Target, a bacteriophage protein: MAGNLVIVCRDQDADAFYELMQEYGSFQTRLSSTAWYLNMNVVPESLQDEILERLGRYTTVYIFEATSVTYNTIDSNAAETLGTLFGE

Starting antibody Fv, with each chain numbered sequentially: VH: EVQLVQSGAEVKKPGASVKVSCKASGYTFTSFAMHWVRQAPGQGLEWIGGISLVLNIPYYRRKFQGRVTMTADTSTSTVYMELSSLRSEDTAVYYCARLAKIGGYYIQAFAYWGQGTLVTVSS VL: DVQVTQSPSSLSASVGDRVTITCRSSQSSNKSYGRNLLSWYLHKPGKAPQLLIYDDSDRLSGVPDRFSGSGSGTDFTLTISSLQPEDFATYYCLQVVLSTATFGQGTKVEIK

In silico complex, binder last:
């Protein structure tokens, strides 16, 4: 079962994270300029290590593992991704 | 001690493919990406790409998109780089390389290198 | 794509000389916290490259203190304060931007 992850960065890292998250394809969606939902079978600590190896040791990243979600959005891509992948 | 040991020299004809291996030891294999760098005769060093072993996701320099494939076998701690549609300008020494980790931090610099694999492409 | 240019392409020097090599990048590294992801390597024929300097100025453990790095923004310098016989080699800078690594074209340091 894939994990439900929320990845948050700082404003100054937003472009780097955008480029990195594009590699995860349809298993991610951007929630804001600095936040992504990611559906991936990886423990948070391993994903943090991957991100730090890719972007460098000075990168600020927060990874949250979510057990539930509720949302209101006009972003149809985010709504579709969460509706399709979150949970099961 | 970190060691990266590569497969032996290869001679290929234009249009063929070559697959170079890099066997890693002395560290947790899946905790680091493996990178590939080459040097053609009389030329400088050129980064080809890398493969995340945490996520098993390769990423390549744009110039090599479509001709290079990087894969890994975690059971043997070995990474492979395959370059297809070989041309004479692909003649080079190919190195695998790993980033440094200093004081628990990943450093964006290659501290560990394989011994190099000469690939010669000749008619 | 990031472009990295080293200067000079080659130089001739004698043992004991002070040598300065520069590296200019078309864009800054992804350095949110005042650090550059720029490193310097020594490369001799038949051997793998050897890391000397990382994060533009930090010397790798075991590298002699005659090697120093500095720089800011897009301009970086490697200095060898007193060239030794084992220092005749080709030197490369490497910049990492958005996980993409780009080498300079190299600077060959030859015996005068």
């Amino acid at each position: 079962m894939a994990g439900n992850l929320v990845i948050v960065c700082r404003d100054q890292d937003a472009d780097a994270f955008y480029e990195l998250m594009q590699e995860y394809g349809s298993f991610q969606t951007r929630l804001s300029s600095t936040a992504w939902y990611l559906n991936m079978n990886v423990v948070p600590e391993s994903l943090q290590d991957e991100i730090l190896e890719r972007l460098g040791r000075y990168t600020t990243v927060y990874i949250f593992e979510a057990t539930s979600v509720t949302y209101n959005t006009i972003d149809s891509n985010a709504a579709e991704t969460l509706g399709t992948l979150f949970g099961e | 001690e970190v060691q990266l040991v590569q497969s032996g020299a290869e001679v290929k004809k234009p249009g063929a493919s070559v697959k170079v291996s890099c066997k890693a030891s002395g560290y947790t294999f899946t905790s680091f990406a493996m990178h590939w760098v080459r040097q053609a005769p009389g030329q400088g060093l050129e980064w080809i790409g890398g493969i995340s072993l945490v996520l098993n996701i390769p990423y390549y320099r744009r110039k090599f998109q479509g001709r290079v494939t990087m894969t890994a076998d975690t059971s043997t701690s070995t990474v492979y780089m395959e370059l297809s549609s070989l041309r004479s300008e692909d003649t080079a020494v190919y190195y695998c390389a790993r980033l440094a980790k200093i004081g628990g931090y990943y450093i964006q610099a290659f501290a560990y290198w394989g011994q190099g694999t000469l690939v010669t492409v000749s008619s | 794509d990031v472009q990295v240019t080293q200067s000079p392409s080659s130089l001739s020097a004698s043992v004991g000389d002070r040598v300065t090599i520069t590296c200019r990048s078309s864009q800054s590294s992804n350095k949110s916290y005042g650090r550059n992801l720029l490193s310097w390597y020594l490369h001799k024929p038949g051997k793998a490259p050897q890391l000397l300097i990382y994060d533009d100025s930090d010397r790798l453990s075991g590298v002699p203190d005659r090697f120093s790095g500095s720089g800011s923004g897009t301009d970086f310098t490697l200095t060898i304060s007193s060239l030794q016989p084992e220092d005749f080699a080709t030197y490369y800078c490497l910049q990492v931007v958005l996980s993409t690594a780009t080498f300079g074209q190299g600077t060959k340091v030859e015996i005068k």

All structures and binding outcomes described here are computed predictions, not measurements.

## Round 1

Heavy S52K + light S32D scores far below the starting design, which remains the baseline. Before the edits, heavy Ser52 in CDR-H2 hydrogen-bonds to target Glu50, while light Ser32 in CDR-L1 contacts target Gln12 and hydrogen-bonds to Asp13. The variant has no reliable modelled pose. Lysine may be too long for the serine's site despite its complementary charge, and aspartate may repel target Asp13, but the two effects cannot be separated.

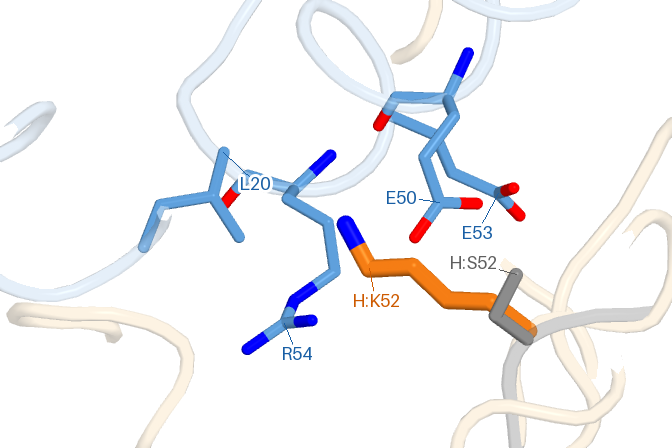
Heavy S52K is laid onto the baseline pose, with the old side chain gray, the new one orange, and target Leu20, Glu50, Glu53 and Arg54 blue. Each close-up shows one of several predicted models, with close polar atoms joined by dashes; the discussion ignores those that don't recur across predictions.

## Round 2

With heavy Y106H + Q108E, both in CDR-H3, predicted binding is much weaker. In the baseline, heavy Tyr106 rests against target Asp49, Leu52 and Glu53, and heavy Gln108 hydrogen-bonds to the backbone of the last two. The variant cannot be placed with confidence. Histidine offers less packing surface, and glutamate trades an amide donor for a negative charge beside an acidic patch, so either could contribute.

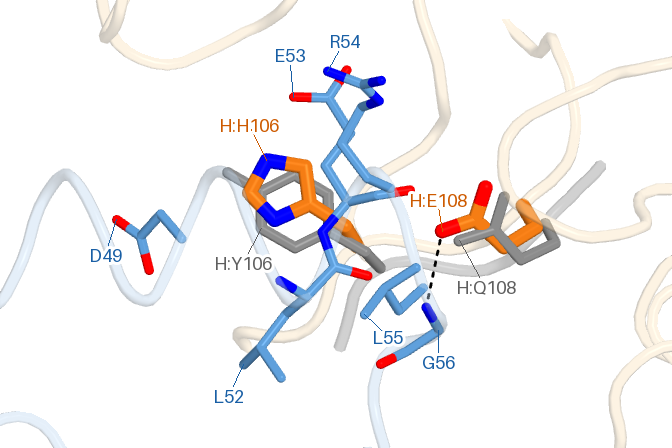
Heavy Y106H + Q108E is shown with target Asp49 and Leu52 through Gly56.

## Round 3

Heavy A33Y, in CDR-H1, scores about level with the baseline and is not kept. The alanine hydrogen-bonds through its backbone to target Glu53. Tyrosine preserves that bond and adds packing against target Glu50, Glu53 and Arg54, while heavy Val54 loses contact with target Ser46. Covering more of this charged helix face brings no net predicted gain.

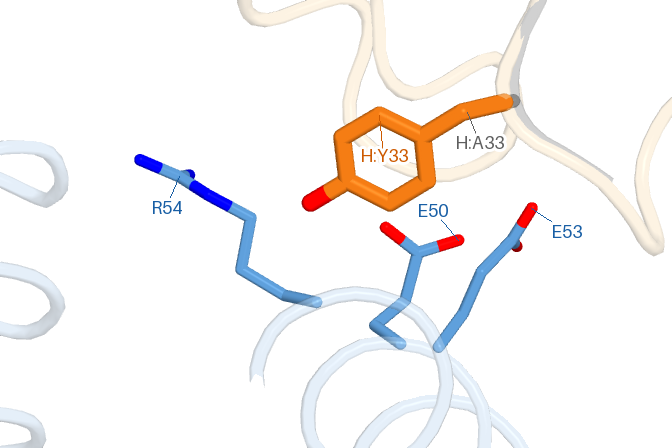
Heavy A33Y appears beside target Glu50, Glu53 and Arg54.

## Round 4

Heavy Y106W + light Y33R is predicted to weaken binding sharply, and the baseline stands. Heavy Tyr106 normally lies on the target helix at Asp49, Leu52 and Glu53, and light Tyr33 in CDR-L1 lies on target loop residues Tyr58 and Thr59. No dependable pose emerges for the variant. The larger indole may fit poorly, or arginine may be unwelcome on a target loop that already carries Arg57.

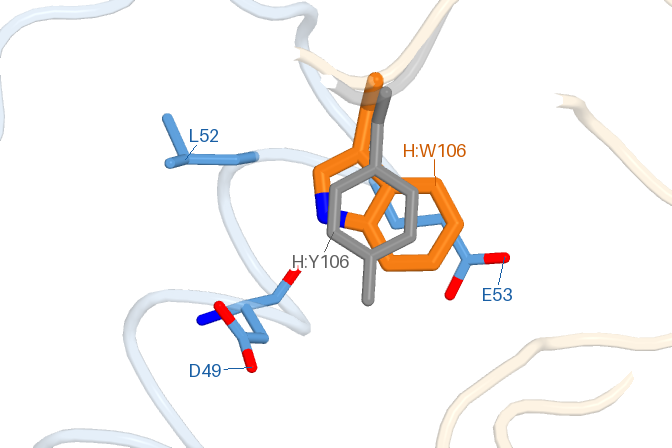
Heavy Y106W is overlaid on the baseline pose near target Asp49, Leu52 and Glu53.

## Round 5

Heavy A33N comes out far ahead in the prediction and becomes the baseline. Asparagine retains the backbone hydrogen bond to target Glu53, packs against that residue and adds a hydrogen bond to target Glu50. Heavy Val54 loses its contact with target Ser46, as it does in round 3. This single edit accounts for the gain, probably because a compact polar side chain suits the space beside the two glutamates.

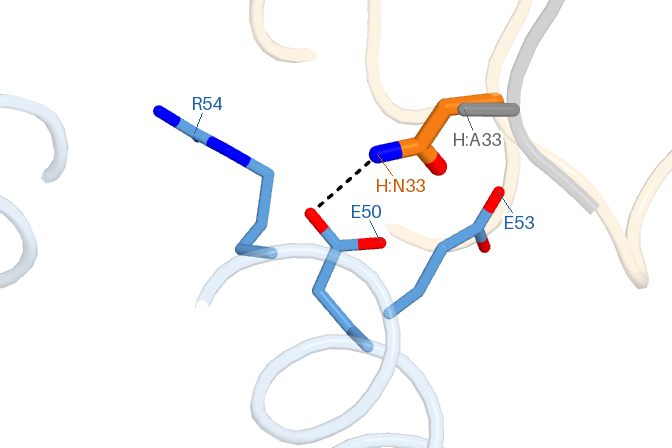
Heavy A33N is shown with target Glu50, Glu53 and Arg54.

## Round 6

Light R35Y + S99Y scores far below the new baseline. Light Arg35 in CDR-L1 now forms a salt bridge with target Asp13, whereas tyrosine only grazes target Leu55. In CDR-L3, light Tyr99 keeps the serine's packing against target Arg54 but not its hydrogen bond. Heavy Gln108 also loses its bond to the target Glu53 backbone. The rings appear to give up polar contacts for little in return.

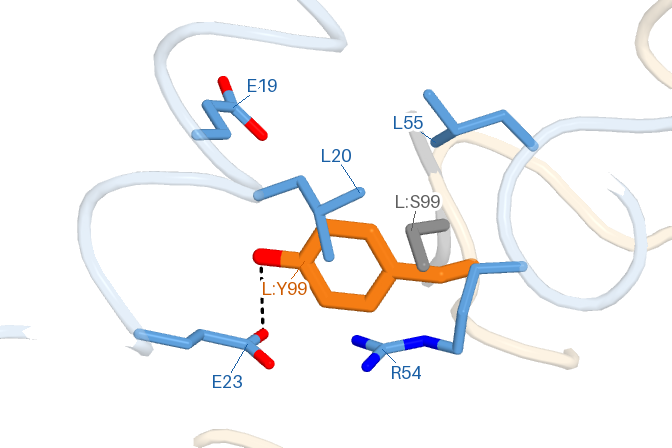
Light S99Y is drawn with target Glu19, Leu20, Glu23, Arg54 and Leu55.

## Round 7

Heavy L55R + Y106P is expected to hurt greatly and is dropped. Heavy Leu55 in CDR-H2 sits in a mostly hydrophobic patch of target Tyr24, Met40, Val42 and Leu47, edged by Glu50, while heavy Tyr106 contacts target Asp49 and Glu53. The variant's placement is uncertain. Arginine would bring charge into that patch, and proline would remove an aromatic face while constraining the CDR-H3 backbone.

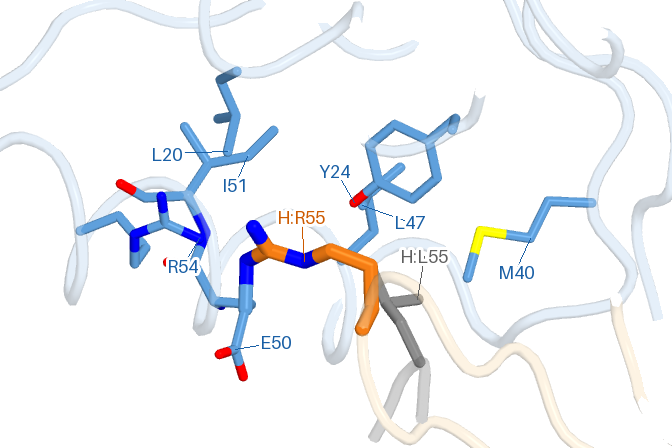
Heavy L55R appears among target residues including Tyr24, Met40, Leu47 and Glu50.

## Round 8

Predicted binding is far weaker for heavy Y106D + light G34R, so neither edit is kept. No trustworthy pose is available to show the new contacts. Aspartate would put a negative charge where heavy Tyr106 meets target Asp49 and Glu53, making repulsion plausible. Light Gly34 only brushes target Tyr58, but arginine could crowd or reshape CDR-L1.

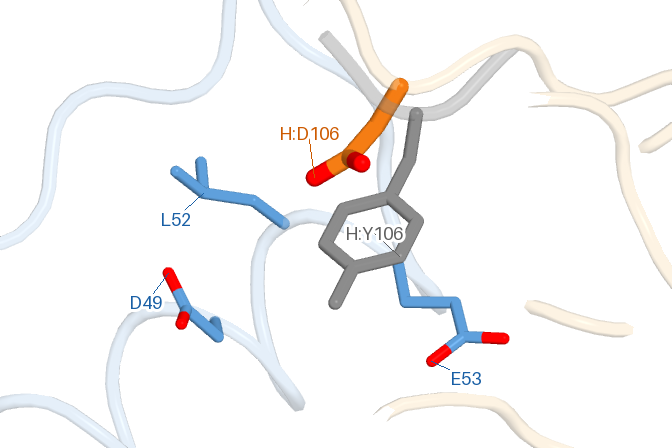
Heavy Y106D is superimposed on the baseline pose beside target Asp49, Leu52 and Glu53.

## Round 9

Light S32E + L98V is predicted to strengthen binding, and both edits enter the baseline. Light Ser32 has no consistent target contact by this stage, and glutamate only skims target Tyr58. In CDR-L3, light Leu98 contacts target Ala16, whereas valine packs against target Glu19, Leu20 and Leu55 and hydrogen-bonds through its backbone to Arg54.

Elsewhere, target Tyr58 gains packing from heavy Tyr105 and a backbone-to-backbone bond with light Tyr33, and heavy Gln108 shifts from the backbone of target Glu53 to that of Arg54. The shorter valine may let the loops settle more snugly, although neither edit is tested alone.

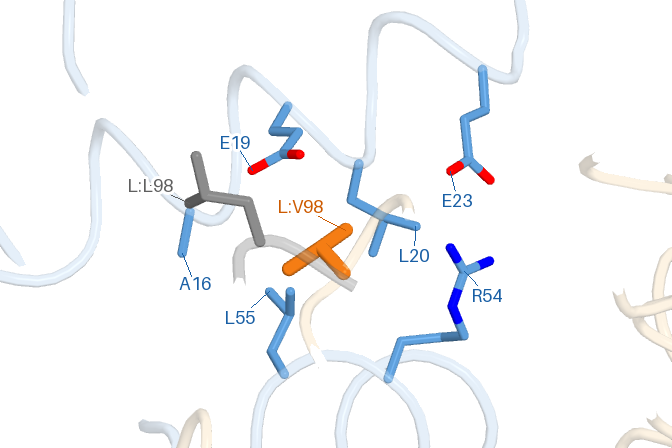
Light L98V is shown with the old binder laid onto the new pose, near target Ala16, Glu19, Leu20, Arg54 and Leu55.

## Round 10

Light R35W + S99H comes out behind in the prediction and is set aside. In the current baseline, light Arg35 forms its salt bridge with target Asp13, packs against Ala16 and Leu55, and hydrogen-bonds to Thr59 and the Leu55 backbone. Tryptophan manages only packing against target Gln12 and a hydrogen bond to Asp13. Light His99 still engages target Glu19 and Glu23, as serine does, but heavy Tyr105 and light Tyr33 lose their contacts with target Tyr58. Loss of the arginine network is a likely contributor.

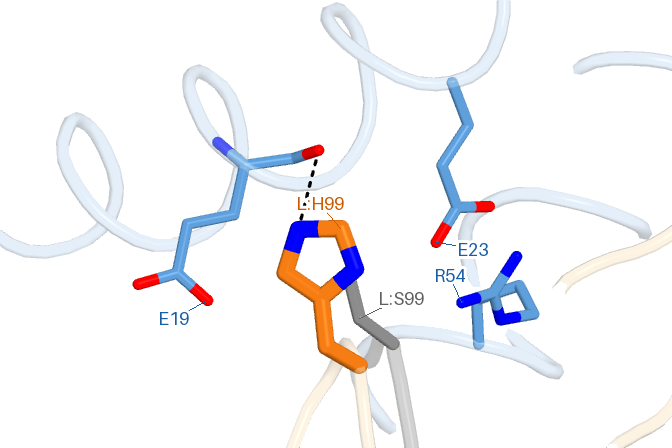
Light S99H appears beside target Glu19, Glu23 and Arg54.

## Round 11

Heavy S52Y + Q108E scores far below the baseline. Heavy Ser52 hydrogen-bonds to target Glu50 and heavy Gln108 to the target Arg54 backbone, but the variant yields no reliable pose for comparison. Tyrosine may be too bulky for the serine's site, and a charged glutamate cannot donate a hydrogen bond to a backbone carbonyl.

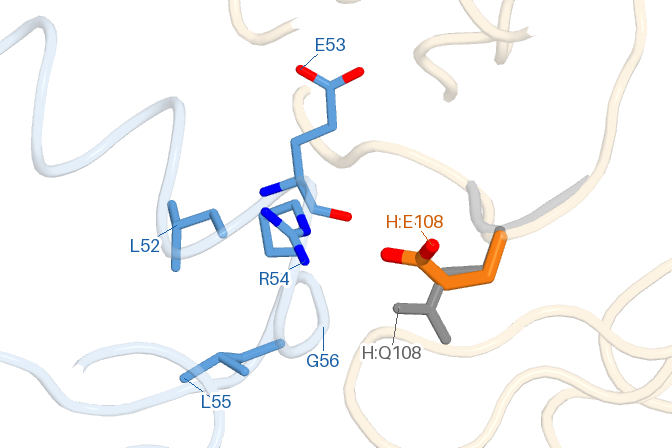
Heavy Q108E is laid onto the baseline pose along target Leu52 through Gly56.

## Round 12

Heavy S52K + heavy Y106R + light Y33R greatly weakens predicted binding, leaving the baseline unchanged. The edits replace the serine bonded to target Glu50, the ring against target Asp49, Leu52 and Glu53, and the tyrosine that now engages target Gln12 and the Tyr58 backbone. The new contacts cannot be modelled confidently. Positive charge near the acidic helix seems to be no substitute for fit.

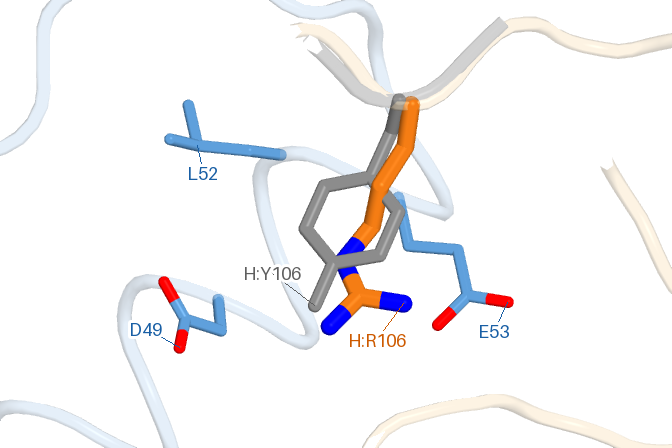
Heavy Y106R is overlaid on the baseline pose with target Asp49, Leu52 and Glu53.

## Round 13

Light E32F is expected to hurt binding, so glutamate stays. Both side chains are marginal to the interface, with glutamate grazing target Tyr58 and phenylalanine target Leu55. Direct contacts therefore explain little. The cost may be indirect: heavy Tyr105 and light Tyr33 lose their contacts with target Tyr58, and heavy Gln108 returns to the target Glu53 backbone, even as light Ser99 gains a bond to target Arg54.

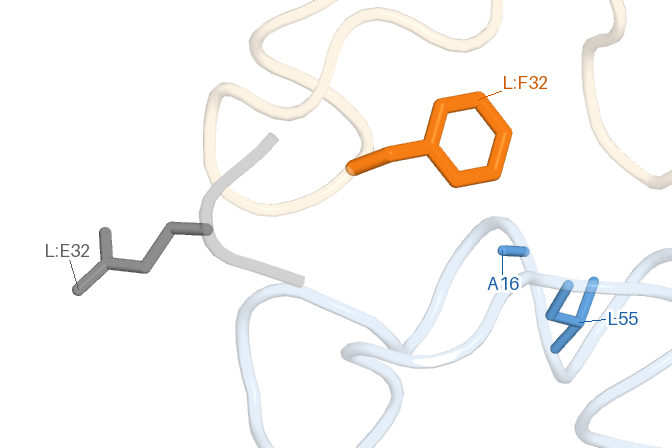
Light E32F is shown near target Ala16 and Leu55, with the old binder laid onto the new pose.

## Round 14

Heavy N33T + light Y33S leaves predicted binding about the same and is not carried forward. Heavy Thr33 lacks the asparagine's bond to target Glu50 but bonds to Glu53 through both side chain and backbone. Light Ser33 gives up target Gln12 and pairs its backbone with those of target Arg57 and Tyr58. Heavy Tyr59 gains a bond to target Arg54, while light Ser99 loses one to target Glu23. Both positions seem to accept small polar residues, though opposing effects could cancel.

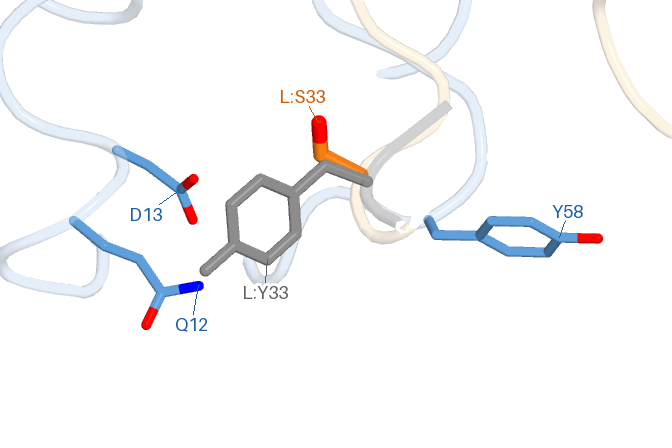
Light Y33S is drawn with target Gln12, Asp13 and Tyr58.

## Round 15

Heavy N33Y falls far behind in the prediction, and asparagine is retained. Tyrosine keeps hydrogen bonds to target Glu50 and Glu53, adds one to Arg54 and packs against all three. However, heavy Leu55 loses target Leu47, heavy Tyr106 loses target Leu52, and light Ser99 loses target Glu23. The ring may secure its own contacts by displacing others. This agrees with round 3, where tyrosine merely matches alanine.

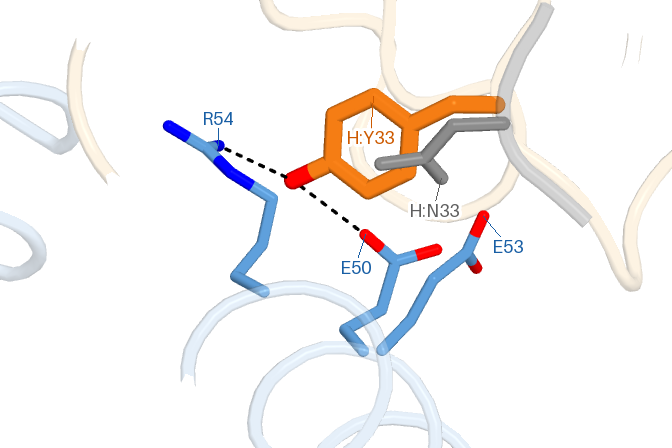
Heavy N33Y appears with target Glu50, Glu53 and Arg54.

## Round 16

For heavy S52G + L99I, predicted binding is much weaker than the baseline's. Heavy Ile99 in CDR-H3 packs against target Glu53, as leucine does. Glycine removes the serine's hydrogen bond to target Glu50, and heavy Asn33 loses its bond there too, although the heavy Val54 backbone gains one. Heavy Tyr105 and Ile107 also disengage from target Tyr58 and Arg57, respectively. The missing hydroxyl is a plausible cause, but isoleucine's branching could also disturb CDR-H3.

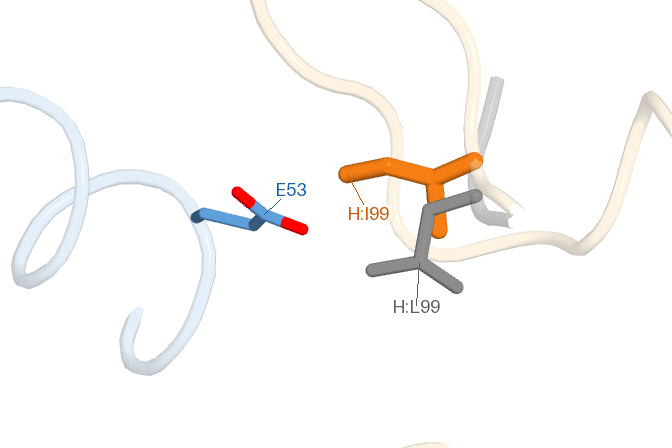
Heavy L99I is shown against target Glu53.

## Round 17

Heavy L55T + light Y33T + light S99T scores above the baseline and replaces it. Heavy Thr55 keeps target Tyr24 and Met40 but no longer reaches Val42, Leu47 or Glu50. Light Thr33 preserves the backbone bond with target Tyr58 and releases Gln12. Light Thr99 still packs against target Glu19, without the serine's hydrogen bonds to Glu19 and Glu23. These reduced contacts do not explain the gain, and no one threonine can be credited.

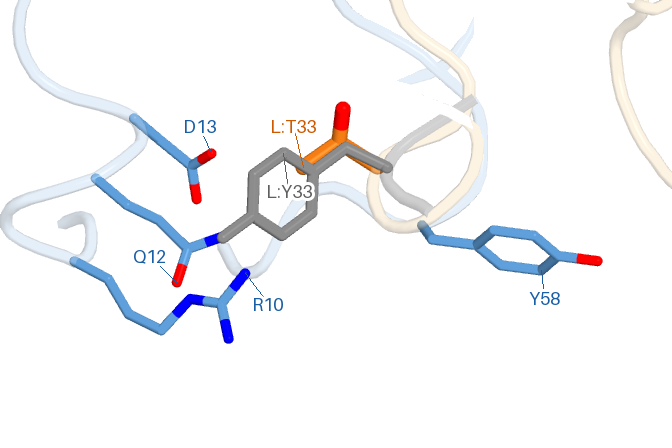
Light Y33T appears with target Arg10, Gln12, Asp13 and Tyr58.

## Round 18

Heavy T55L + light R35Q is predicted to weaken binding, and the baseline holds. Leucine recovers its packing against target Val42, Leu47 and Glu50. Glutamine loses the arginine's salt bridge and hydrogen bonds, making only glancing contact with target Asp13, Leu55, Gly56 and Thr59. As in rounds 6 and 10, removing light Arg35 accompanies a decline, but the return to leucine may also contribute.

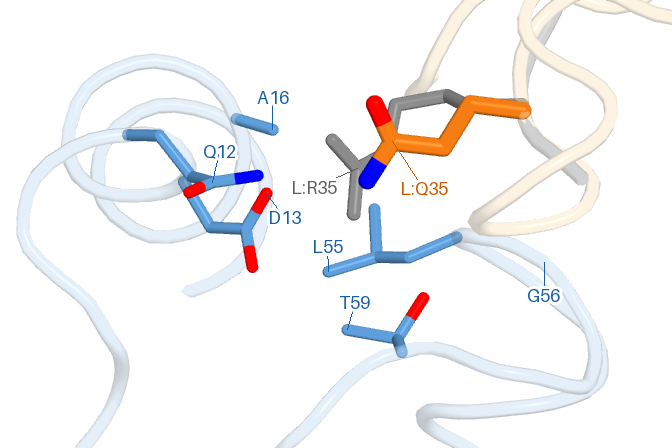
Light R35Q is drawn with target Gln12, Asp13, Ala16, Leu55, Gly56 and Thr59.

## Final design

The best design overall comes from round 17 and carries heavy A33N + L55T and light S32E + Y33T + L98V + S99T. Its predicted binding is far stronger than that of the starting design, and its interface is modelled with confidence.

Final sequence: VH: EVQLVQSGAEVKKPGASVKVSCKASGYTFTSFNMHWVRQAPGQGLEWIGGISLVTNIPYYRRKFQGRVTMTADTSTSTVYMELSSLRSEDTAVYYCARLAKIGGYYIQAFAYWGQGTLVTVSS VL: DVQVTQSPSSLSASVGDRVTITCRSSQSSNKETGRNLLSWYLHKPGKAPQLLIYDDSDRLSGVPDRFSGSGSGTDFTLTISSLQPEDFATYYCLQVVVTTATFGQGTKVEIK

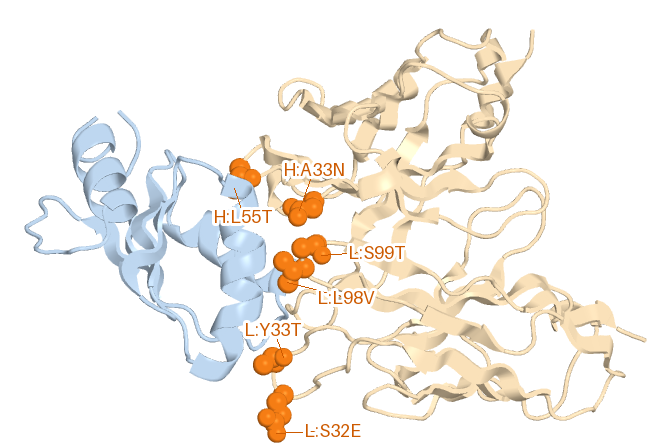
The whole final complex shows the target in pale blue and the binder in pale orange, with side chains that differ from the start as orange spheres.

## What the predictions favor

Along the target's acidic helix, the predictions favor small polar side chains, with heavy Asn33 and Ser52 bonding to target Glu50. Heavy Asn33 has the clearest support because single edits test it. Heavy Tyr106 supplies an aromatic face for target Asp49, Leu52 and Glu53, and heavy Gln108 supplies a neutral amide for the target backbone. Every variant replacing heavy Ser52, Tyr106 or Gln108 scores far lower, though always with another edit present.

On the light chain, the favored pattern has Arg35 paired with target Asp13, Asp55 (never varied) paired with target Arg57, and a compact hydrophobic Val98 against target Ala16, Leu20 and Leu55. Light position 33 binds target Tyr58 through its backbone and appears not to need a ring. Threonine is accommodated there, at light 99 and at heavy 55.

The predictions argue against aromatic bulk at heavy 33 or light 32. With less certainty about individual edits, they also disfavor large residues or glycine at heavy 52, acidic residues at heavy 106 or 108, and long basic side chains in place of residues that already fit.